Editing a nanobody against an HPF/RaiA family protein

The starting design is a 113-residue nanobody that sits against a helical surface of its target, an HPF/RaiA family ribosome-associated protein from Alphaproteobacteria. All structures and changes in binding here are computed, not measured.

Target sequence: MDVQINSDNVTDFRSDNVQTAEDQIRSRLDRFSRRLTRVELHLRDHDGPQTRTADGLEAMLEARPAGGQPLAVSHKAREPLEALGGALAKLVARLDSAFGKADRVRVAN

Starting design: DVQLQASGGGSVQAGGSLRLSCVASQNLETINMMGWYRQVPGSQRERVALIGRYSTEYAGSVEGRFTISRDNAKNSIYLQMNNLKPEDSAVYYCRALQFTPYWGQGTQVTVSS

Predicted structure:
């Protein structure tokens, strides 16, 4: 599973934050890792670097299944990693719905 | 909070091997992913290897030489380091990747040419 992070317009999101975000994505999506080829994170700061409102940071996640159409979710929060956490929860729910039927059908080996 | 203790570091000559161990204070089955990181003084910590229930990931610089493994019965992860190079010299840390990351104490690896 390839993970890509775009944080161009979040001025205080440096390389150690990028590594932390990637690690969270890989940790949270581990059980889907054999079914996804790529996950992209796009962070946006709607407030600017000197202002923090409750939904000023937006995380958008796009997941690319090996054999299906991409799925995208987004979540806004006060902080970048909080926004990522909310987006990951939404993505997990979408992936569970999309893949859950396939897993139940494949119980018999 | 998870308490982590890394051990198994030491000094070896280039081409040598070491096996690092990391013991967790709580059941690893509740932890989604764990990993090894390393730091050379003056640099940020870099990811070396990750292990989850379903996946492993390696830094390109160690792929094929290092192997991460997990033993849930012993609450431990390991890093088998083969064909060590001087550039592998660093303090090695283990980490539990949850909402709030937890770091263990580091263990020094020194590889002399």
């Amino acid at each position: 599973m390839d993970v890509q992070i775009n944080s161009d317009n979040v001025t205080d999101f440096r390389s150690d934050n990028v590594q932390t975000a990637e690690d969270q994505i890989r940790s949270r999506l581990d059980r889907f890792s054999r079914r996804l080829t790529r996950v992209e994170l796009h962070l946006r700061d709607h407030d600017g670097p000197q202002t923090r409102t409750a939904d000023g940071l937006e995380a958008m996640l796009e997941a690319r299944p090996a054999g299906g159409q991409p799925l995208a979710v987004s979540h806004k929060a006060r902080e970048p990693l909080e926004a990522l956490g909310g987006a990951l929860a939404k993505l997990v729910a979408r992936l569970d719905s999309a893949f859950g039927k396939a897993d139940r059908v494949r119980v018999a080996n | 909070d998870v308490q982590l203790q890394a051990s198994g570091g030491g000094s070896v000559q280039a081409g040598g091997s070491l096996r690092l161990s990391c013991v967790a204070s709580q059941n690893l089955e509740t932890i989604n992913m764990m990993g090894w990181y390393r730091q050379v003084p003056g640099s940020q910590r870099e990811r070396v290897a990750l292990i989850g229930r379903y996946s492993t990931e390696y830094a390109g610089s160690v792929e094929g030489r290092f192997t991460i493994s997990r033993d849930n019965a012993k609450n431990s992860i390991y890093l088998q380091m083969n064909n060590l190079k001087p550039e592998d010299s660093a303090v090695y840390y283990c980490r539990a990747l949850q909402f709030t990351p937890y770091w263990g104490q580091g263990t020094q690896v020194t590889v002399s040419s």

Residues are numbered sequentially along each chain, not by an antibody scheme. In the binder's CDR2, Arg53, Tyr54 and Ser55 make backbone hydrogen bonds with target Asp30, while Glu57 pairs with target Arg26. Met33 of CDR1 lies across target Arg26, Ser27 and Asp30. From CDR3, Arg95 and Leu97 meet target Asp23.

The framework also takes part. Binder Tyr37 hydrogen-bonds to target Asp23, and binder Gln44 to target Ser15. Binder Arg47 makes a backbone hydrogen bond with target Gln19 and salt bridges with Glu22 and Asp23, while sitting near the like charge of Arg26.

Each step tries an edit on the working design, the best so far, and is compared with it.

1. Binder Gly52, in CDR2, only grazes target Asp30. What would you expect p.Gly52Phe to do to the strength of binding, if anything? Probably weaken it, according to the prediction. The variant has no reliable modelled position on the target, so its contacts cannot be read. Glycine takes up little room and allows unusual backbone angles, and a phenyl ring may crowd or reshape the neighbouring loop.

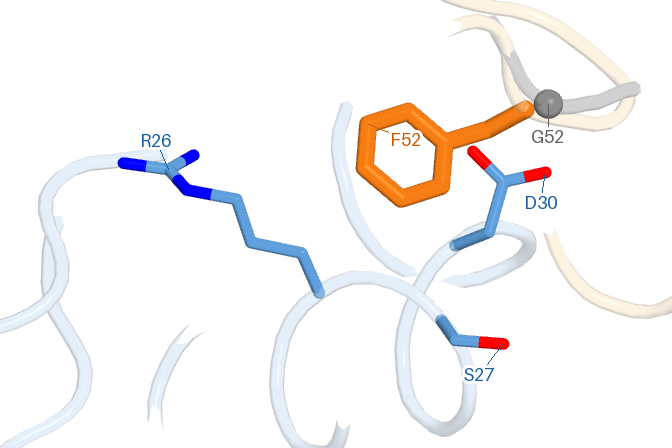
The edit p.Gly52Phe, laid onto the earlier design's pose near target Arg26, Ser27 and Asp30, with the old side chain gray, the new one orange and target residues blue. Dashes in these pictures mark polar contacts in a single prediction; the text follows the consensus of the predictions, so the two can differ.

2. Binder Ser55, in CDR2, hydrogen-bonds to target Asp30 through both backbone and side chain. Is p.Ser55Lys worth making? Probably not, as binding is predicted to fall. No convincing complex emerges. Although lysine's charge complements aspartate, its amine sits at the end of a long chain and probably cannot replace a hydroxyl that bonds at close range.

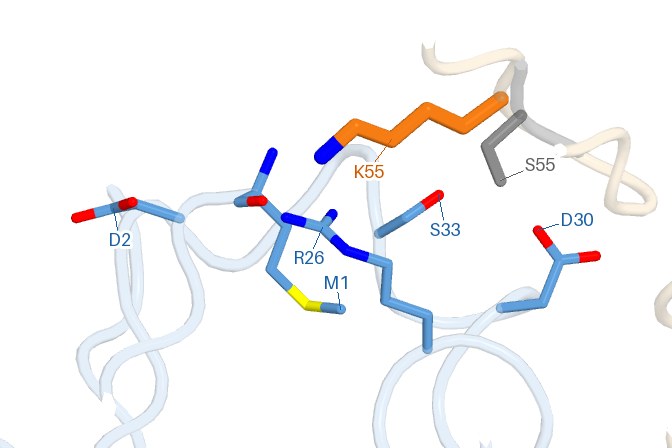
The edit p.Ser55Lys, laid onto the earlier design's pose, with target Arg26, Asp30 and Ser33 among the residues drawn.

3. Binder Leu97, in CDR3, rests against target Asp23. Is p.Leu97Asn harmful or helpful to the complex? It is predicted to be harmful, and the binder's placement becomes uncertain. Asparagine can hydrogen-bond to a carboxylate, but the position may depend more on the nonpolar surface that leucine presents to the helix.

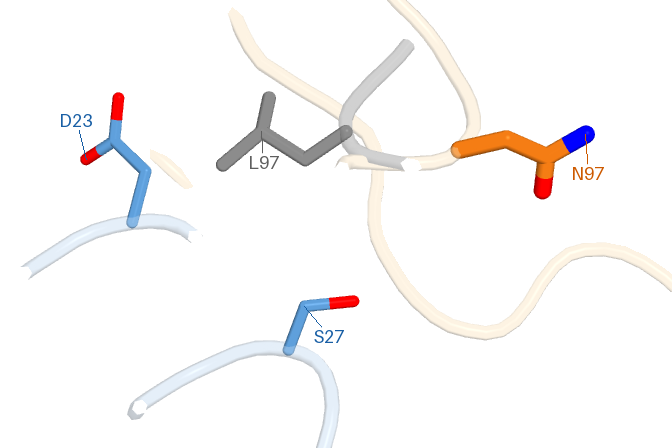
The edit p.Leu97Asn beside target Asp23 and Ser27.

4. Binder Tyr54, in CDR2, lies against target Asp30 and Arg31 and makes a backbone hydrogen bond with Asp30. True or false: relative to the working design, p.Tyr54Arg would favor binding. False, since it is predicted to disfavor binding. The variant cannot be placed with confidence. Losing the broad aromatic ring is a plausible cause, and a positive charge near target Arg31 could add to the cost.

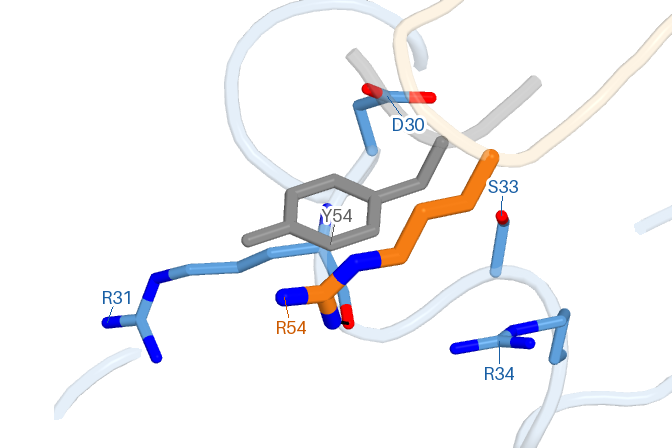
The edit p.Tyr54Arg among target Asp30, Arg31, Ser33 and Arg34.

5. The working design still has Tyr54 covering target Asp30 and Arg31. What would you expect p.Tyr54His to do to binding? The prediction is that it weakens it, again without a dependable arrangement of the two chains. Histidine keeps an aromatic ring, but a smaller and more polar one, which suggests that aromatic character alone is not enough.

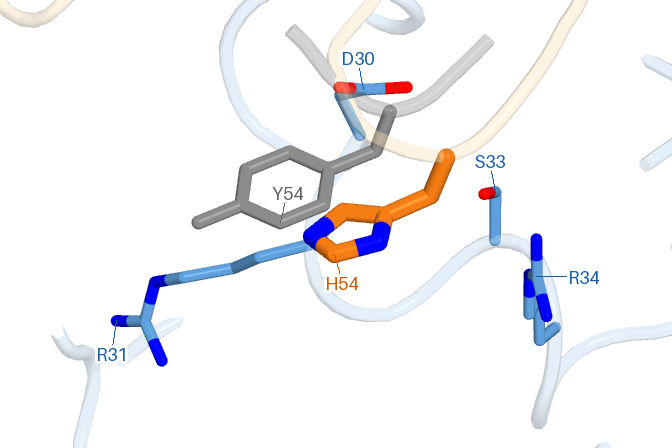
The edit p.Tyr54His with target Asp30, Arg31, Ser33 and Arg34.

6. Back in CDR3, binder Leu97 leans on target Asp23. Would p.Leu97Thr be worth it? Probably not, because modelled binding drops. How this variant would sit is unresolved. Threonine, like asparagine, is more polar than leucine, so both results are consistent with a need for a substantial hydrophobic side chain here.

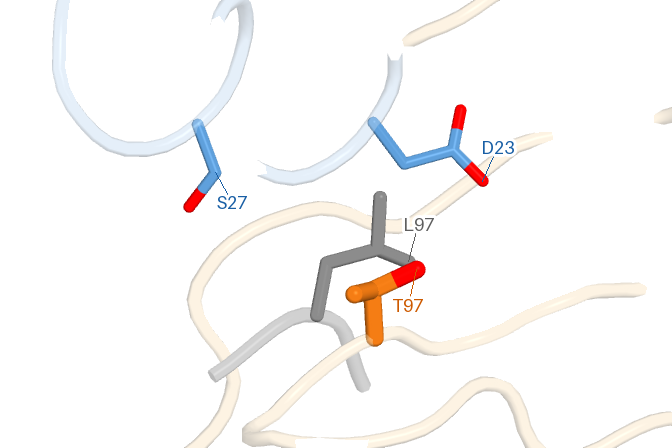
The edit p.Leu97Thr next to target Asp23 and Ser27.

7. Binder Tyr54 offers target Asp30 and Arg31 a flat ring tipped with a hydroxyl. Does p.Tyr54Leu help or harm the complex? It is expected to harm it, and no trustworthy bound structure results. Leucine supplies nonpolar bulk but is branched and shorter. Shape and reach may therefore matter more than hydrophobicity alone.

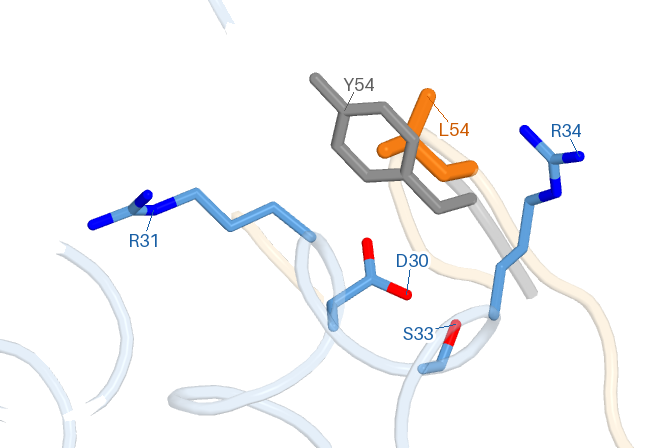
The edit p.Tyr54Leu near target Asp30, Arg31, Ser33 and Arg34.

8. Binder Leu50, at the start of CDR2, makes only glancing contact with target Asp23 and Arg26. True or false: p.Leu50Phe would favor binding. False, as the computed effect is unfavorable. The binder no longer settles convincingly on the target. Light contact need not mean spare room, and a rigid ring may be too large for the space between the chains.

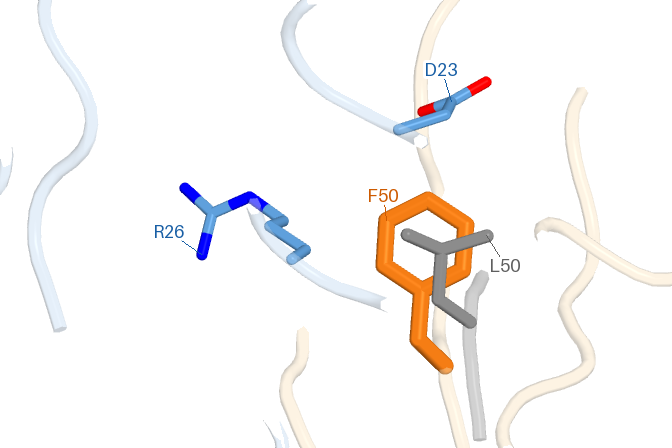
The edit p.Leu50Phe facing target Asp23 and Arg26.

9. Binder Thr100, in CDR3, has no lasting contact with the target. What, if anything, would p.Thr100Val do to binding? Probably nothing, since the prediction is about the same. Valine also stays clear of the target, and swapping a hydroxyl for a methyl of similar size seems to matter little here. The working design keeps threonine.

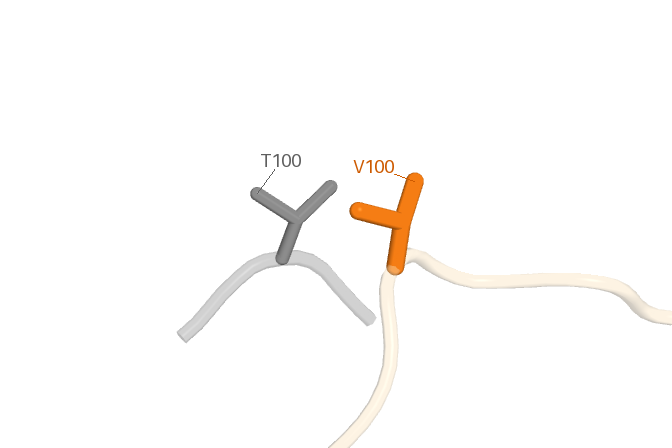
The edit p.Thr100Val, with no target residue close enough to draw.

10. Binder Tyr54 meets target Asp30 with its backbone as well as lying against Asp30 and Arg31. Is p.Tyr54Ser worth trying? Probably not, with binding predicted to decline and the bound position in doubt. Serine retains a hydroxyl but gives up the ring. Since arginine, histidine and leucine also fare worse, the likely requirement is tyrosine's combination of size and flat shape.

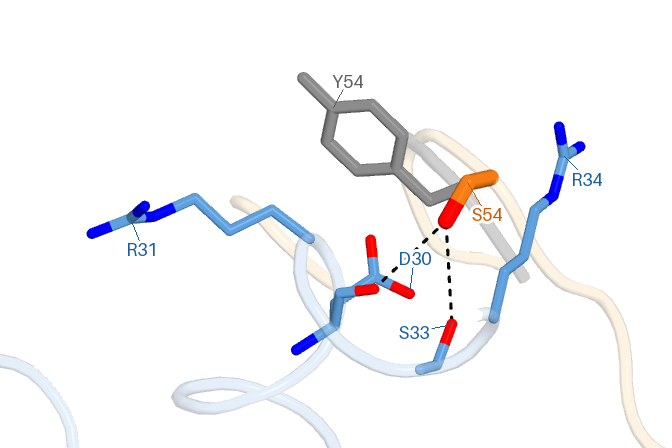
The edit p.Tyr54Ser alongside target Asp30, Arg31, Ser33 and Arg34.

11. Binder Ser55 holds target Asp30 by hydrogen bonds. Is p.Ser55Arg harmful or helpful? Harmful, in the prediction, which yields no credible complex. Arginine often pairs well with aspartate, yet it fares as lysine does. This turn appears to suit a short hydrogen-bonding side chain better than a long positive one.

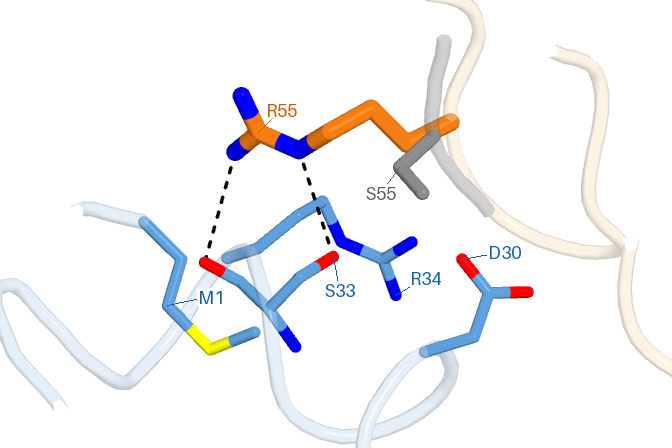
The edit p.Ser55Arg, with target Asp30, Ser33 and Arg34 among the residues drawn.

12. Binder Arg53, in CDR2, makes a backbone hydrogen bond with target Asp30. True or false: p.Arg53Asn would favor binding. True, a gain is predicted, and the edit enters the working design. Asn53 keeps the same bond, so the contacts do not explain the improvement. Asparagine may suit the turn better, or it may help to remove a positive charge from a loop facing target Arg31 and Arg34.

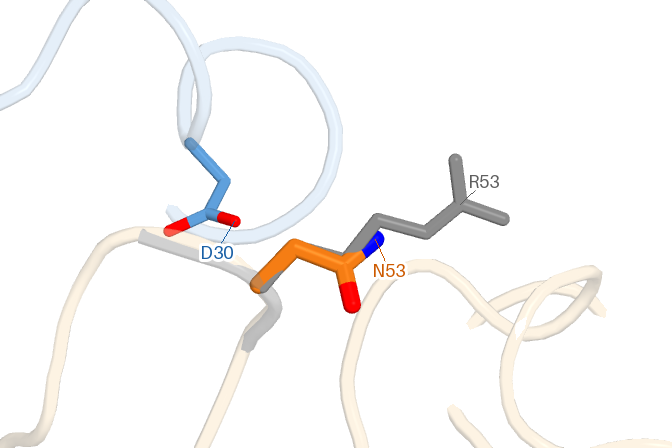
The edit p.Arg53Asn beside target Asp30.

13. Binder Glu57, in CDR2, lies against target Arg26 and forms a salt bridge with it. What would you expect of p.Glu57His? It is predicted to strengthen binding greatly, and it is carried forward. His57 stays against Arg26 without the salt bridge. Binder Leu50 now presses on target Arg26, and binder Arg47 rests on target Asp23 and is no longer close to Arg26's like charge, while binder Gln44 loses its bond to target Ser15. A ring may seat the arginine better, and it removes a negative charge near target Glu22.

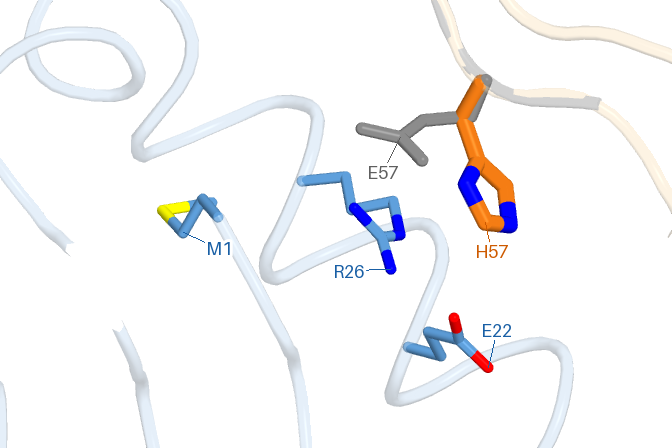
The edit p.Glu57His, with target Glu22 and Arg26 among the residues drawn.

14. Binder Met33, in CDR1, spans target Arg26, Ser27 and Asp30. Is p.Met33Tyr a worthwhile edit? Probably not, as predicted binding falls. Tyr33 touches the same residues, but binder Leu50 loses its contact with target Arg26. Flexible methionine can mould itself to a helix, whereas a stiff ring may push neighbouring side chains apart.

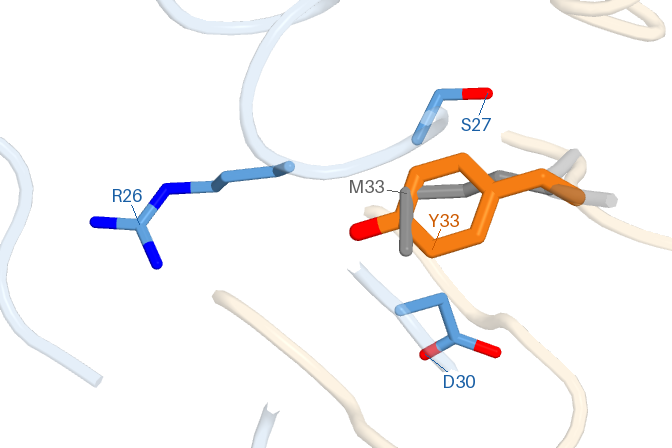
The edit p.Met33Tyr across target Arg26, Ser27 and Asp30.

15. Binder Pro101, in CDR3, does not consistently reach the target. Is p.Pro101Ser harmful or helpful to the complex? It is predicted to be helpful and joins the working design. Ser101 makes no stable contact either. However, the salt bridge from binder Arg95 to target Asp23, seen at the start, is regained, while binder Arg47 rests less closely on Asp23. The effect is presumably indirect, with the removal of proline's backbone constraint letting CDR3 settle differently.

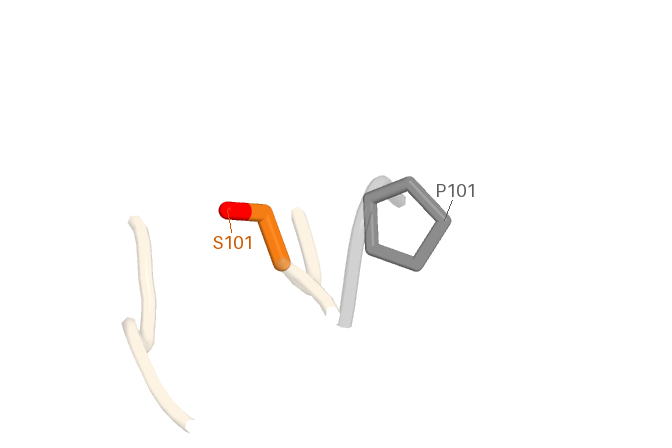
The edit p.Pro101Ser, with the old binder laid onto the new pose and no target residue close enough to draw.

16. With Ser101 in place, binder Met33 still covers target Arg26, Ser27 and Asp30. True or false: p.Met33Tyr would favor binding in this setting. False, because it is again predicted to disfavor it. Tyrosine keeps those contacts, but target Arg26 loses both its contact with binder Leu50 and a hydrogen bond with binder His57. The repeat supports the idea that the ring disturbs the fit around that arginine.

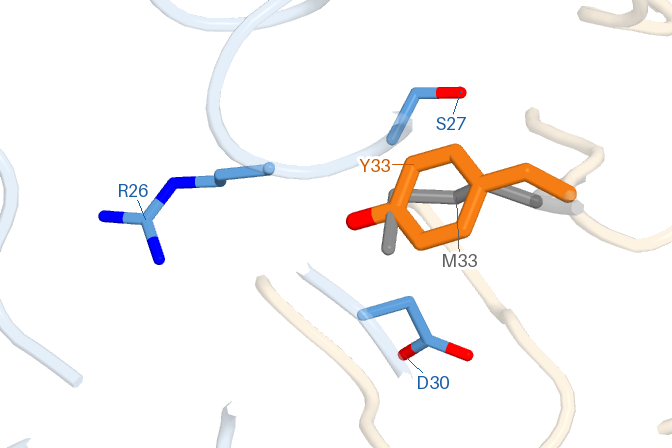
The edit p.Met33Tyr in the Ser101 design, with target Arg26, Ser27 and Asp30.

17. Binder Asn32, in CDR1, just brushes target Ser27 and Asp30. How would you expect p.Asn32Ile to affect binding? Probably weaken it, the prediction says. Ile32 makes firmer contact with Ser27, so the contacts alone do not account for the decline. A branched, nonpolar side chain may suit this polar patch, or the loop's shape, less well than asparagine.

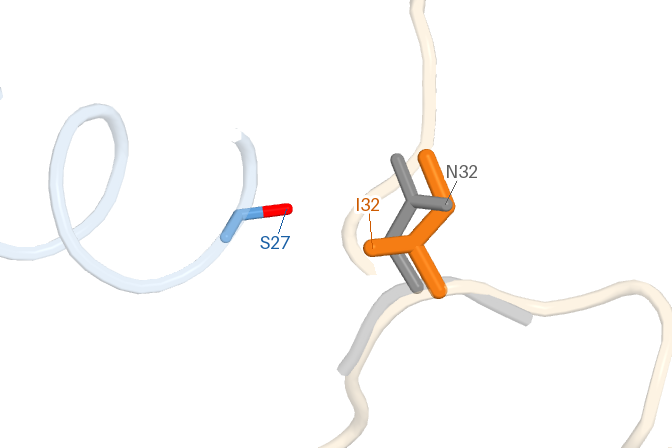
The edit p.Asn32Ile against target Ser27.

18. Binder Gly52 sits at the edge of contact with target Asp30. Is p.Gly52Tyr worth making? Probably not, since a large loss of binding is predicted. As with phenylalanine, the complex cannot be modelled reliably. Both results suggest that there is no room for an aromatic ring next to the turn that holds Asp30.

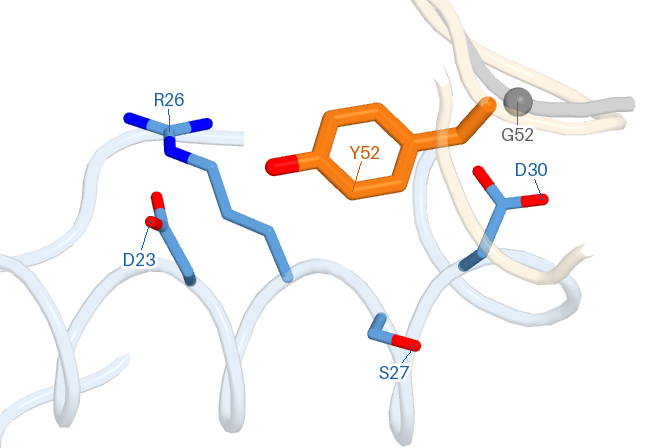
The edit p.Gly52Tyr near target Asp23, Arg26, Ser27 and Asp30.

The best design overall carries p.Arg53Asn, p.Glu57His and p.Pro101Ser. It is predicted to bind far better than the starting design, and its interface is modelled with confidence.

Final design: DVQLQASGGGSVQAGGSLRLSCVASQNLETINMMGWYRQVPGSQRERVALIGNYSTHYAGSVEGRFTISRDNAKNSIYLQMNNLKPEDSAVYYCRALQFTSYWGQGTQVTVSS

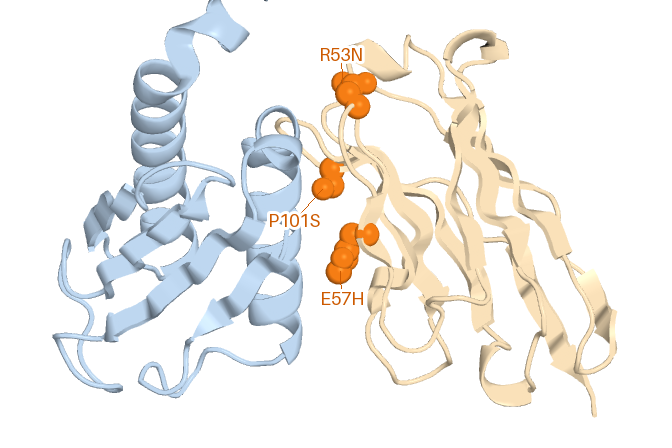
The whole final complex, with the target pale blue, the binder pale orange and the side chains that differ from the start as orange spheres.

The predictions favor a binder that follows the target's helical surface and engages Asp23, Arg26 and Asp30. Target Asp23 takes a hydrogen bond from binder Tyr37 and salt bridges from Arg47 and Arg95, with hydrophobic Leu97 covering it and target Ser27. Further along, binder Arg47 also pairs with target Glu22, Arg45 and Arg47 make backbone hydrogen bonds with target Gln19, and Gln44 touches target Asp16.

Around target Arg26, the predictions favor a close fit from flexible Met33, aliphatic Leu50 and the ring of His57, which hydrogen-bonds to target Glu22 and Arg26. At target Asp30, they favor a compact binder turn with Gly52, Asn53 and the short hydroxyl side chain of Ser55, while Tyr54 spreads over target Asp30, Arg31 and Arg34. Away from direct contact, serine is preferred to proline at binder position 101, and threonine and valine do about equally well at 100.

The predictions argue against larger aromatic side chains at binder positions 33, 50 and 52, long positive ones at 55, polar ones at 97, isoleucine at 32 and every tested replacement of Tyr54. On this surface, they favor a good fit over simply matching opposite charges.